The starting design is an 81-residue helical minibinder that lays its second helix against 2-haloalkanoic acid dehalogenase from Aureobasidium pullulans. Every structure and binding effect described here is computed, not measured.

Starting design: SDDDDDDELAAAVKAKARRLADKIESSSGALSNVDIRYAKALLEMILETDLSSSDSLRAGIRTYEEAKYVLRRAGFDVDDD

Target: MPKHVVFDVVGTCVSYSAFFTSIQKVLGPRLLAHNITPKLFGFAWMESSEREFTYLSISSRYKPYKQVFSTMFYRILWMSGIDNPRAFATDAERDEMVRSYSDLELREGVKETFAALREAGFTVWCLTTGDVERVHGYFTRGGVDFPIENFRSCDGLGVAKPALAAYKPLYESFGEEEKWFAAAHYWDVSAAKIVGFKGAYCSVYEKEDCKELFDVDMDVMADTLPEMAQKIIEASK

The two are predicted to dock like this:
């Protein structure tokens, strides 16, 4: 019987390091003059944008993530304590840092992870909120052959994760076949498990899973992507 | 009025989704293909969703277009029905 593993991409298969590096390059000294590190600012910008994106989806006002992310830049400068954000930074500088999302690099072990799963008989899929062409480009640049037909997009549906509707068509497409959802965000795997996927969580991004906040036990827990693949393969047996 | 036009468009999208879902259901062996099953799941989601708002209607149209794209890539004929 066929078996499937669905991966989240941004944050799971790719690191945010290129984005933080871009912030350091563009605004690093200016931010540090206000006791703000590029990583802290980048994190605040990303996480606040994810929250706003999700809130818009919850209130039936879905906007593509990139639009929300770009729009939030000056707000996050204000909220970080920069009193005149538009004197502090420019639209061109914002746009350069936003463009760095096209430069995100594969996490260590992604190629090995997919190869091990495929060798064990799994079909590997991606479910992304991002633009499919950009997200597929991460694998191409990283030297990982990944069929574009195995990409599914929440953006194409106009529904944000973790709404269960974001996962449900993909879940249903697998019927009674074995199906796993694998991610580095606990809330993502949790929602997929509620829908009916087997859940694999990797701590590579969040480190501290805060699992006591969720009434969902993972079928696999791992600290690296290759370890996660091996545990999925062992549990599948 | 604009509300009447949106209501007509929503009904048209649901009629197209139902017709295409029915075509898939009646096509021998089609449901052995995971891509065709995914497209069918998208069409059924359109049928189950209230498309009365401007935003939900746009999402329904996008979902229908995505279903057609997936079907064409899988070799399923979508043009004559």
């Amino acid at each position: 019987m066929p078996k499937h593993v669905v991966f989240d991409v941004v944050g799971t298969c790719v690191s945010y390091s290129a984005f933080f590096t871009s912030i350091q390059k563009v605004l690093g000294p200016r931010l540090l003059a206000h006791n703000i590190t590029p990583k802290l600012f980048g994190f605040a910008w990303m996480e606040s944008s994810e929250r706003e994106f999700t809130y818009l989806s919850i209130s039936s006002r879905y906007k593509p993530y990139k639009q929300v992310f770009s729009t939030m830049f000056y707000r996050i400068l204000w909220m970080s304590g920069i009193d005149n954000p538009r004197a502090f930074a420019t639209d061109a500088e914002r746009d350069e840092m936003v463009r760095s999302y096209s430069d995100l690099e594969l996490r260590e072990g992604v190629k090995e992870t997919f190869a091990a799963l495929r060798e064990a008989g799994f079909t590997v899929w991606c479910l992304t909120t991002g633009d499919v062409e950009r997200v597929h480009g991460y694998f191409t640049r990283g030297g990982v052959d990944f069929p574009i037909e195995n990409f599914r997009s929440c953006d194409g549906l106009g529904v944000a994760k973790p709404a269960l509707a974001a996962y449900k068509p993909l879940y249903e497409s697998f019927g009674e076949e074995e199906k796993w959802f694998a991610a580095a965000h606990y809330w993502d795997v949790s929602a997929a498990k509620i829908v009916g996927f087997k859940g694999a969580y990797c701590s590579v991004y969040e480190k501290e899973d805060c699992k006591e906040l969720f009434d969902v036990d993972m079928d696999v827990m791992a600290d690296t992507l290759p370890e996660m693949a091996q545990k999925i393969i062992e549990a599948s047996k | 009025s604009d509300d009447d036009d949106d209501d007509e468009l929503a009904a048209a999208v649901k009629a197209k989704a139902r017709r295409l879902a029915d075509k898939i259901e009646s096509s021998s062996g089609a449901l052995s293909n995971v891509d065709i099953r995914y497209a069918k799941a998208l069409l059924e989601m359109i049928l189950e969703t209230d498309l009365s708002s401007s935003d939900s209607l746009r999402a329904g149209i996008r979902t229908y277009e995505e279903a057609k794209y997936v079907l064409r890539r899988a070799g399923f004929d979508v043009d004559d029905d």

At one end of that helix, binder Val34 rests on target Trp125, Ser173 and Phe174, while binder Asp35 and Arg37 form salt bridges with target Arg152 and Glu177, respectively. Further along, binder Tyr38, Ala41, Leu42 and Met45 gather around target Pro169. Each design is made from the parent sequence, meaning the best one so far, and compared with it.

Is R62T predicted to let the binder engage the target more strongly? No, about as strongly. In the binder's third helix, Arg62 only grazes target Tyr62, Asp155, Gly156 and Gly158, and threonine settles against Gly156. The long, charged side chain seems to contribute little, and the parent sequence stays.

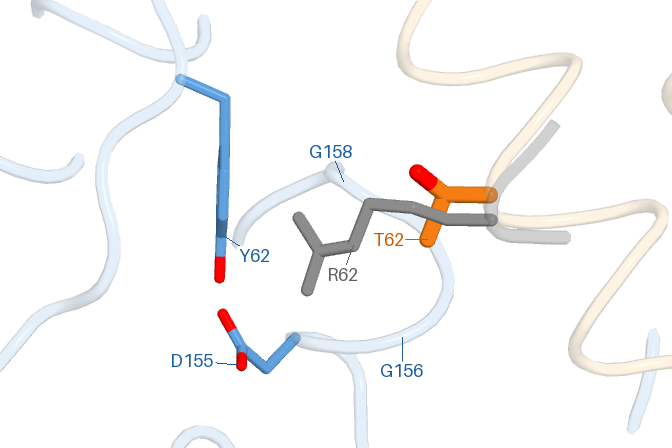
R62T beside target Tyr62, Asp155, Gly156 and Gly158, with the old side chain gray, the new one orange and target residues blue. These views use one predicted model apiece and draw its polar contacts as dashes; only those that persist from model to model count as bonds in the text.

Does D35H make this a better or a worse binder? A better one, by prediction. Binder Asp35 gives up its salt bridge to target Arg152, but histidine hydrogen-bonds to that arginine and also lies against target Trp125 and Glu149. The ring probably helps by covering more surface while keeping a polar link, and it removes a negative charge near Glu149. D35H joins the parent sequence.

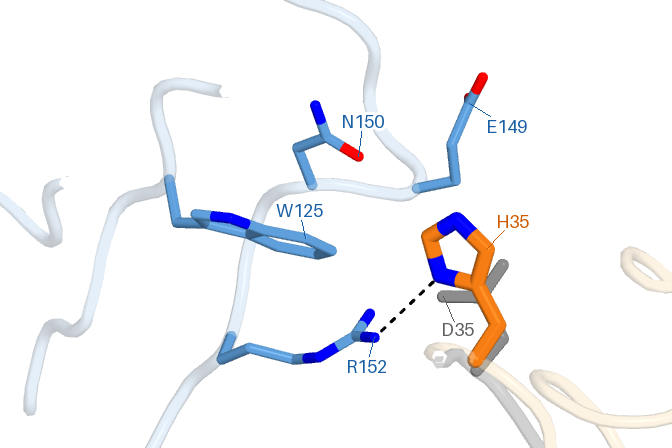
D35H with target Trp125, Glu149, Asn150 and Arg152.

True or false: E44K would cost the binder some of its predicted binding. False; binding is retained in the model. On the second helix, Glu44 sits near the like charge of target Glu172, and lysine turns that pairing into a salt bridge. No clear gain follows, perhaps because water screens these charges, so this design is not adopted.

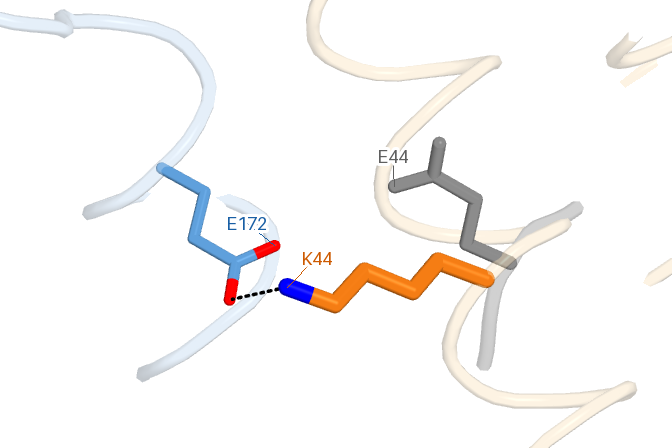
E44K next to target Glu172.

Does V34Y+L42V lose or gain computed affinity relative to the parent sequence? Neither. Binder Tyr34 keeps target Trp125 and Phe174, leaves Ser173, reaches His4 and hydrogen-bonds to Glu177. Binder Val42 holds on to target Pro169 and adds Leu157. Other contacts form nearby, while binder Tyr38 slips off target Ser173. Gains and losses may cancel, and neither edit is kept.

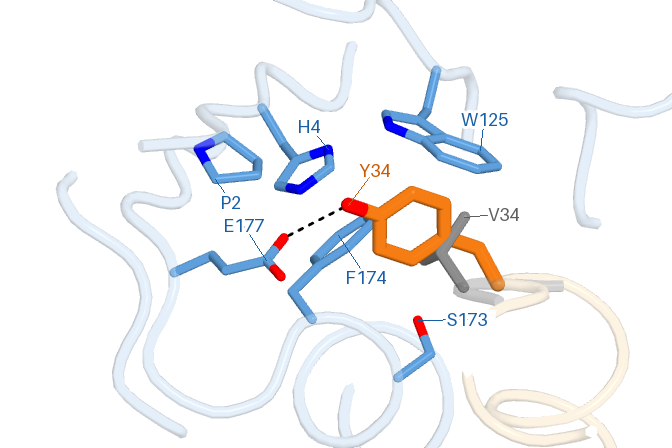
V34Y among target Pro2, His4, Trp125, Ser173, Phe174 and Glu177.

Does V34L make the modelled association less stable? Yes, far less stable. Leucine touches target His4 and Trp125 but loses valine's contacts with Ser173 and Phe174. Binder Met45 also leaves target Leu157, and the salt bridge from binder Arg73 to target Glu149 breaks, although binder His35 gains a bond to that residue's backbone. Since the larger tyrosine is tolerated alongside L42V, shape and the loss of Phe174 are likelier causes than bulk. Val34 stays.

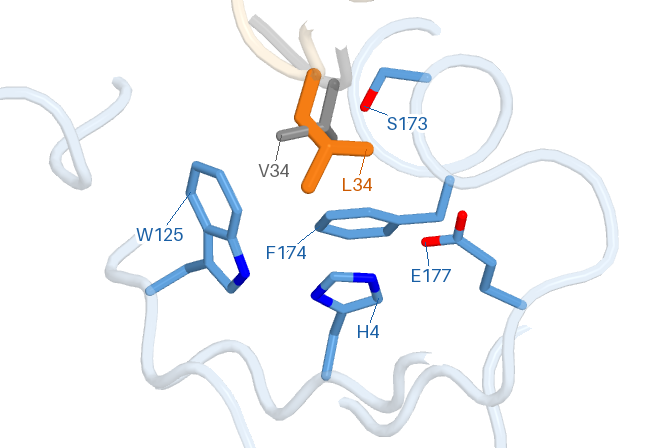
V34L with target His4, Trp125, Ser173, Phe174 and Glu177.

Will D55E let the binder engage the target more strongly? No, it is expected to bind about as strongly. Asp55, on the third helix, skims the target stretch from Ser60 to Lys63, and the longer glutamate leans on Ser60 and Arg61. This peripheral contact appears to be worth little, and the edit is dropped.

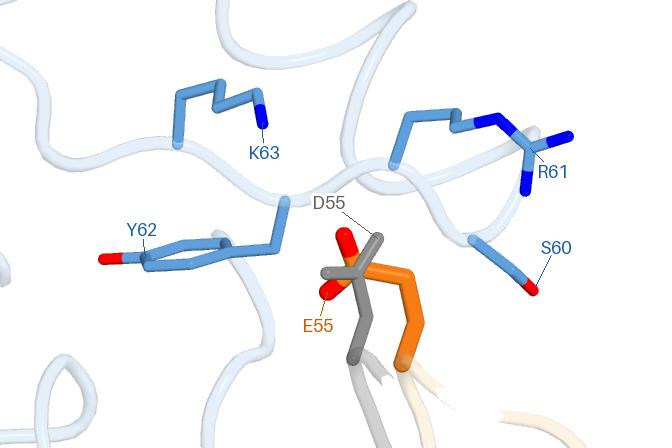
D55E near target Ser60, Arg61, Tyr62 and Lys63.

Is the binder better or worse with A59L? Neither; its predicted binding stays comparable. Ala59, on the third helix, hardly reaches target Gly156, Leu157 and Gly158, whereas leucine rests on Gly158. Binder His35 gains a bond to the backbone of target Glu149 as binder Arg73 loses its salt bridge there. The same exchange accompanies V34L, so it probably does not explain that design's decline. The parent sequence is unchanged.

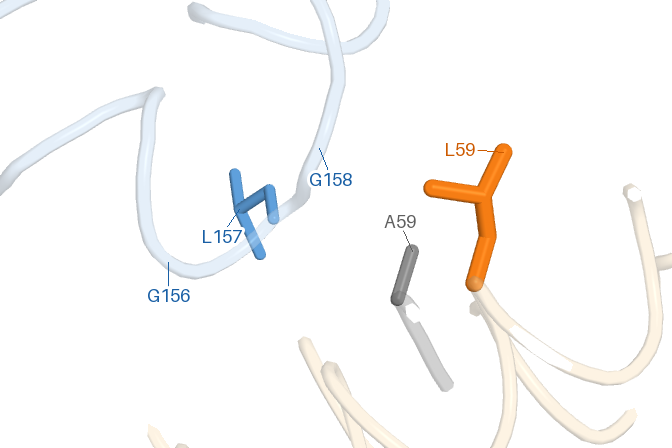
A59L beside target Gly156, Leu157 and Gly158.

True or false: E44K+M45Y would cost the binder some of its binding. False; it is predicted to gain binding. Binder Lys44 again replaces a like-charge pairing with a salt bridge to target Glu172. Binder Met45 lies on target Leu157 and Pro169; tyrosine gives up Pro169 but keeps Leu157 and hydrogen-bonds to its backbone. Because E44K alone changes little, the tyrosine's mix of packing and polar bonding is the likely source, though it may need the lysine. Both edits enter the parent sequence.

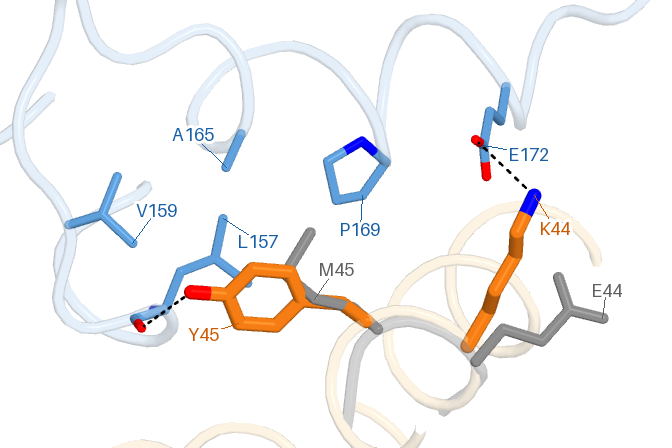
E44K+M45Y with target Leu157, Val159, Ala165, Pro169 and Glu172.

Does the A59I design lose or gain affinity? It loses predicted affinity. Isoleucine presses on target Leu157 and Gly158, which alanine merely brushes. Leucine is tolerated here, so branching close to the backbone may fit poorly. However, the parent sequence now has Tyr45 on the same target stretch, which could also matter. Ala59 stays.

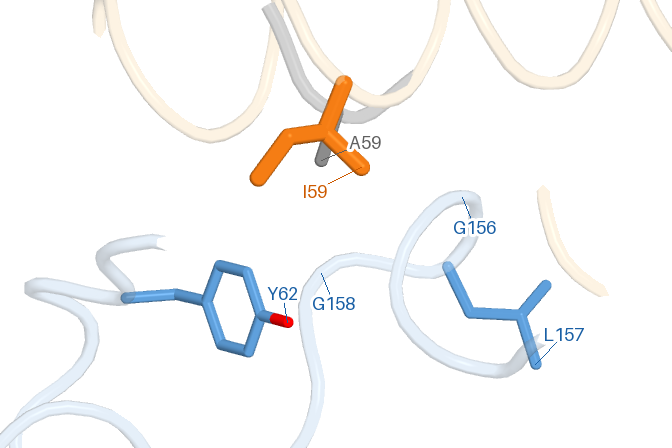
A59I facing target Tyr62, Gly156, Leu157 and Gly158.

Does S53T+A59I make the association less stable? Yes, the computed association weakens. Binder position 53 lies in a loop and has no lasting target contact as either residue, while Ile59 meets target Tyr62, Leu157 and Gly158. The result resembles A59I alone, pointing to the isoleucine, and the pair is set aside.

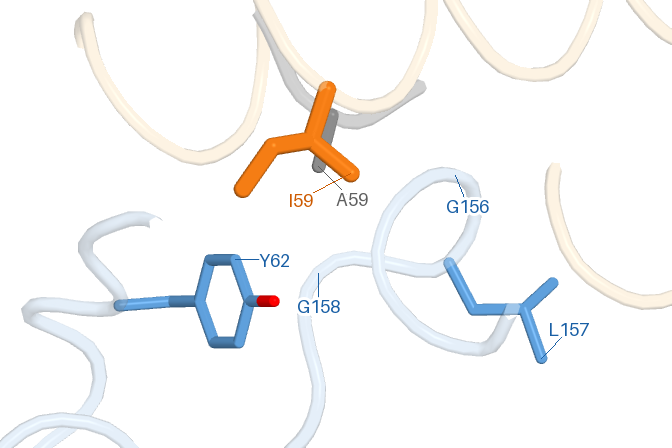
A59I in the paired design, with target Tyr62, Gly156, Leu157 and Gly158.

Will Y45V+D55L let the binder engage the target more strongly? No, less strongly, according to the prediction. Binder Val45 loses tyrosine's packing and hydrogen bond at target Leu157 and scarcely reaches Pro169. Binder Leu55 makes firmer contact with target Arg61 than aspartate does, and other binder residues pick up target Gly156 and Leu157. Losing the tyrosine is the plausible cause, though neither edit is tested alone. Neither is carried forward.

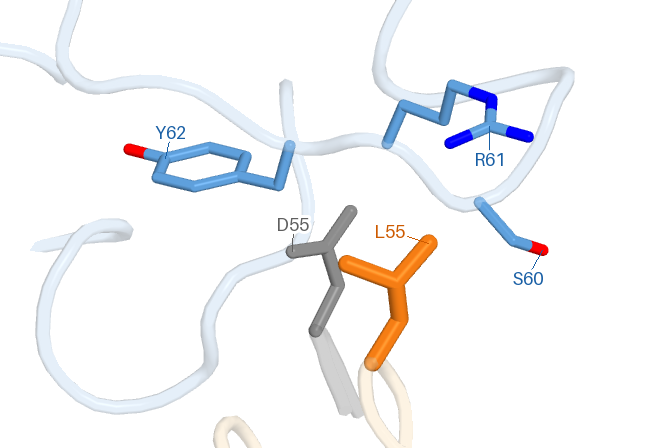
D55L near target Ser60, Arg61 and Tyr62.

Does V13L+D55N yield a better or a worse binder? Neither; modelled binding is comparable. Position 13, in the binder's first helix, makes no consistent target contact before or after. Binder Asn55 turns a glancing approach into a hydrogen bond with the backbone of target Tyr62, which may simply replace a bond to water. The parent sequence stands.

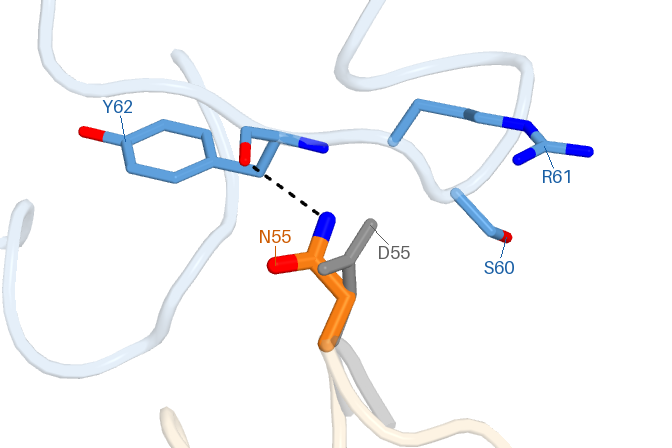
D55N alongside target Ser60, Arg61 and Tyr62.

True or false: S53T alone would cost the binder some binding. False; predicted binding is retained. Neither serine nor threonine in this loop engages the target steadily, which supports blaming isoleucine for the S53T+A59I result. The edit is not kept.

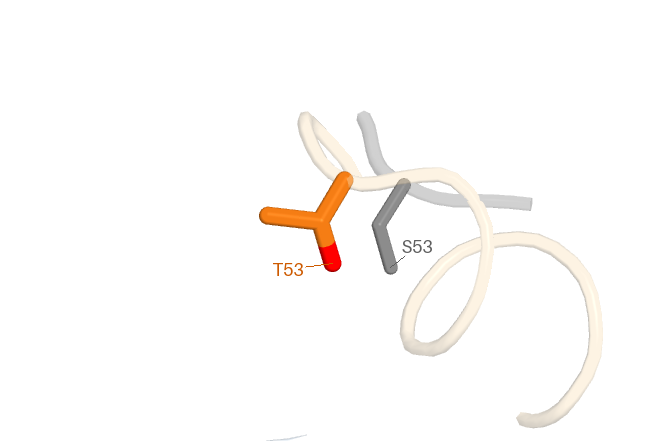
S53T, with no target residue near enough to draw.

Does S53T+A74Q lose or gain expected affinity? There is neither gain nor loss. Binder position 74, in the third helix, resembles position 53 in forming no persistent target contact with either side chain. The parent sequence remains as it is.

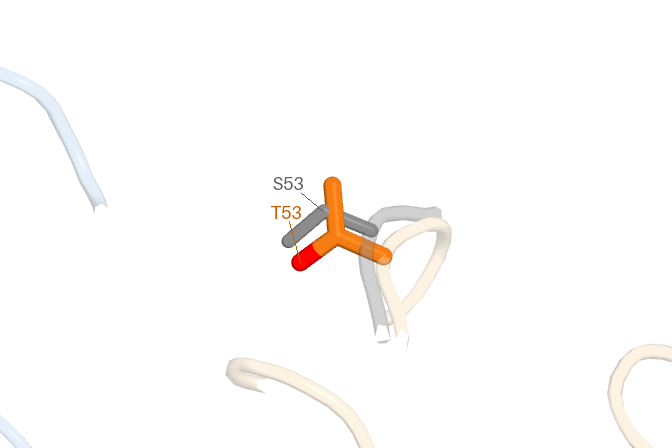
S53T in the paired design, with no target residue close enough to show.

Does R37S make the association less stable? Yes, it is predicted to be less stable. Binder Arg37 lies against target Ser173, hydrogen-bonds to its backbone and pairs with Glu177. Serine still touches Ser173 but loses both polar links, presumably because it is short and uncharged. Arg37 stays.

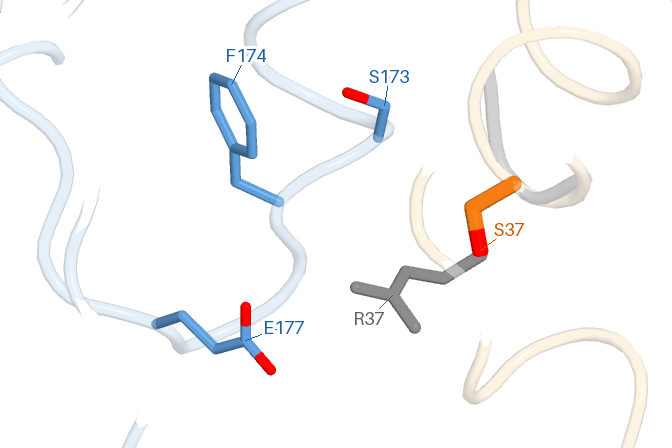
R37S with target Ser173, Phe174 and Glu177.

Will R37F+A59V let the binder engage the target more strongly? No, predicted binding is far weaker. The binder cannot be placed reliably, so there are no new contacts to interpret. Phenylalanine cannot supply arginine's polar links to target Ser173 and Glu177, and valine at binder position 59 branches as isoleucine does. Either edit could contribute, and both are discarded.

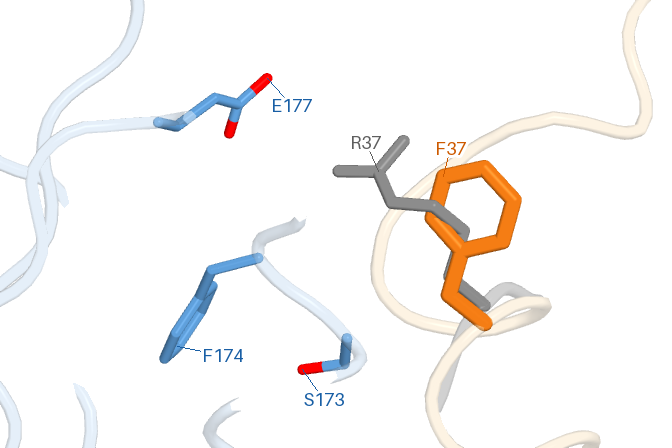
R37F with target Ser173, Phe174 and Glu177.

Does A41G turn this into a better or a worse binder? A worse one, as computed. Binder Ala41 sets its methyl group on target Pro169, which glycine hardly reaches. Binder Tyr38 loses target Ser173 and binder Tyr45 loses its hydrogen bond to target Leu157, although Tyr45 gains target Ala165 and binder Thr63 bonds to the Leu157 backbone. Glycine may both leave a gap and loosen the helix. Ala41 stays.

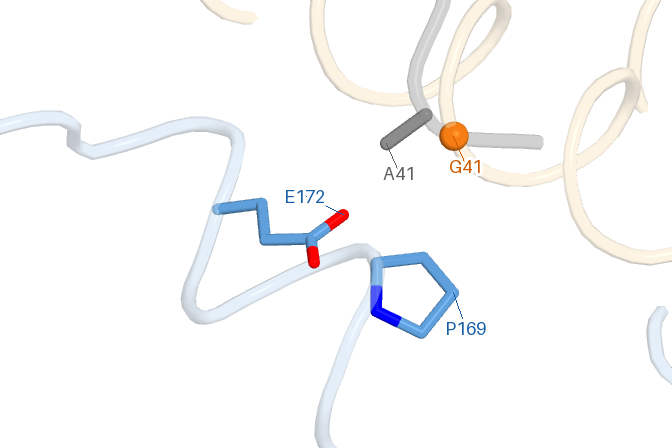
A41G beside target Pro169 and Glu172.

The best design overall carries D35H+E44K+M45Y and is predicted to bind better than the start, with a confidently modelled interface.

Its sequence: SDDDDDDELAAAVKAKARRLADKIESSSGALSNVHIRYAKALLKYILETDLSSSDSLRAGIRTYEEAKYVLRRAGFDVDDD

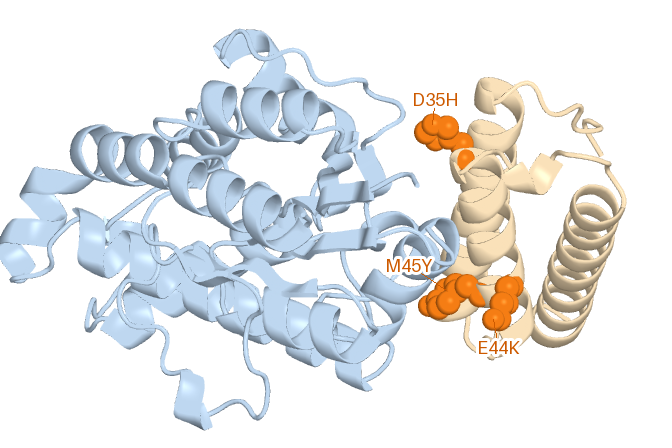
The final complex, with the target pale blue, the binder pale orange and the side chains changed by D35H+E44K+M45Y as orange spheres.

For this target, the predictions favor an interface carried by the binder's second helix. They favor valine at 34 against target Trp125 and Phe174, histidine at 35 for packing and a hydrogen bond to target Arg152, and a long, positive arginine at 37 for target Ser173 and Glu177. Binder Tyr38, Ala41 and Leu42 supply nonpolar surface around target Pro169. Tyrosine at 45, bonding to the backbone of target Leu157, is favored in company with binder Lys44, whose salt bridge does little alone.

The predictions disfavor leucine at binder position 34, serine at 37, glycine at 41, isoleucine at 59 and probably valine at 45. New contacts from binder positions 55 and 62 bring no clear benefit, so an added contact is not in itself a sign of stronger predicted binding.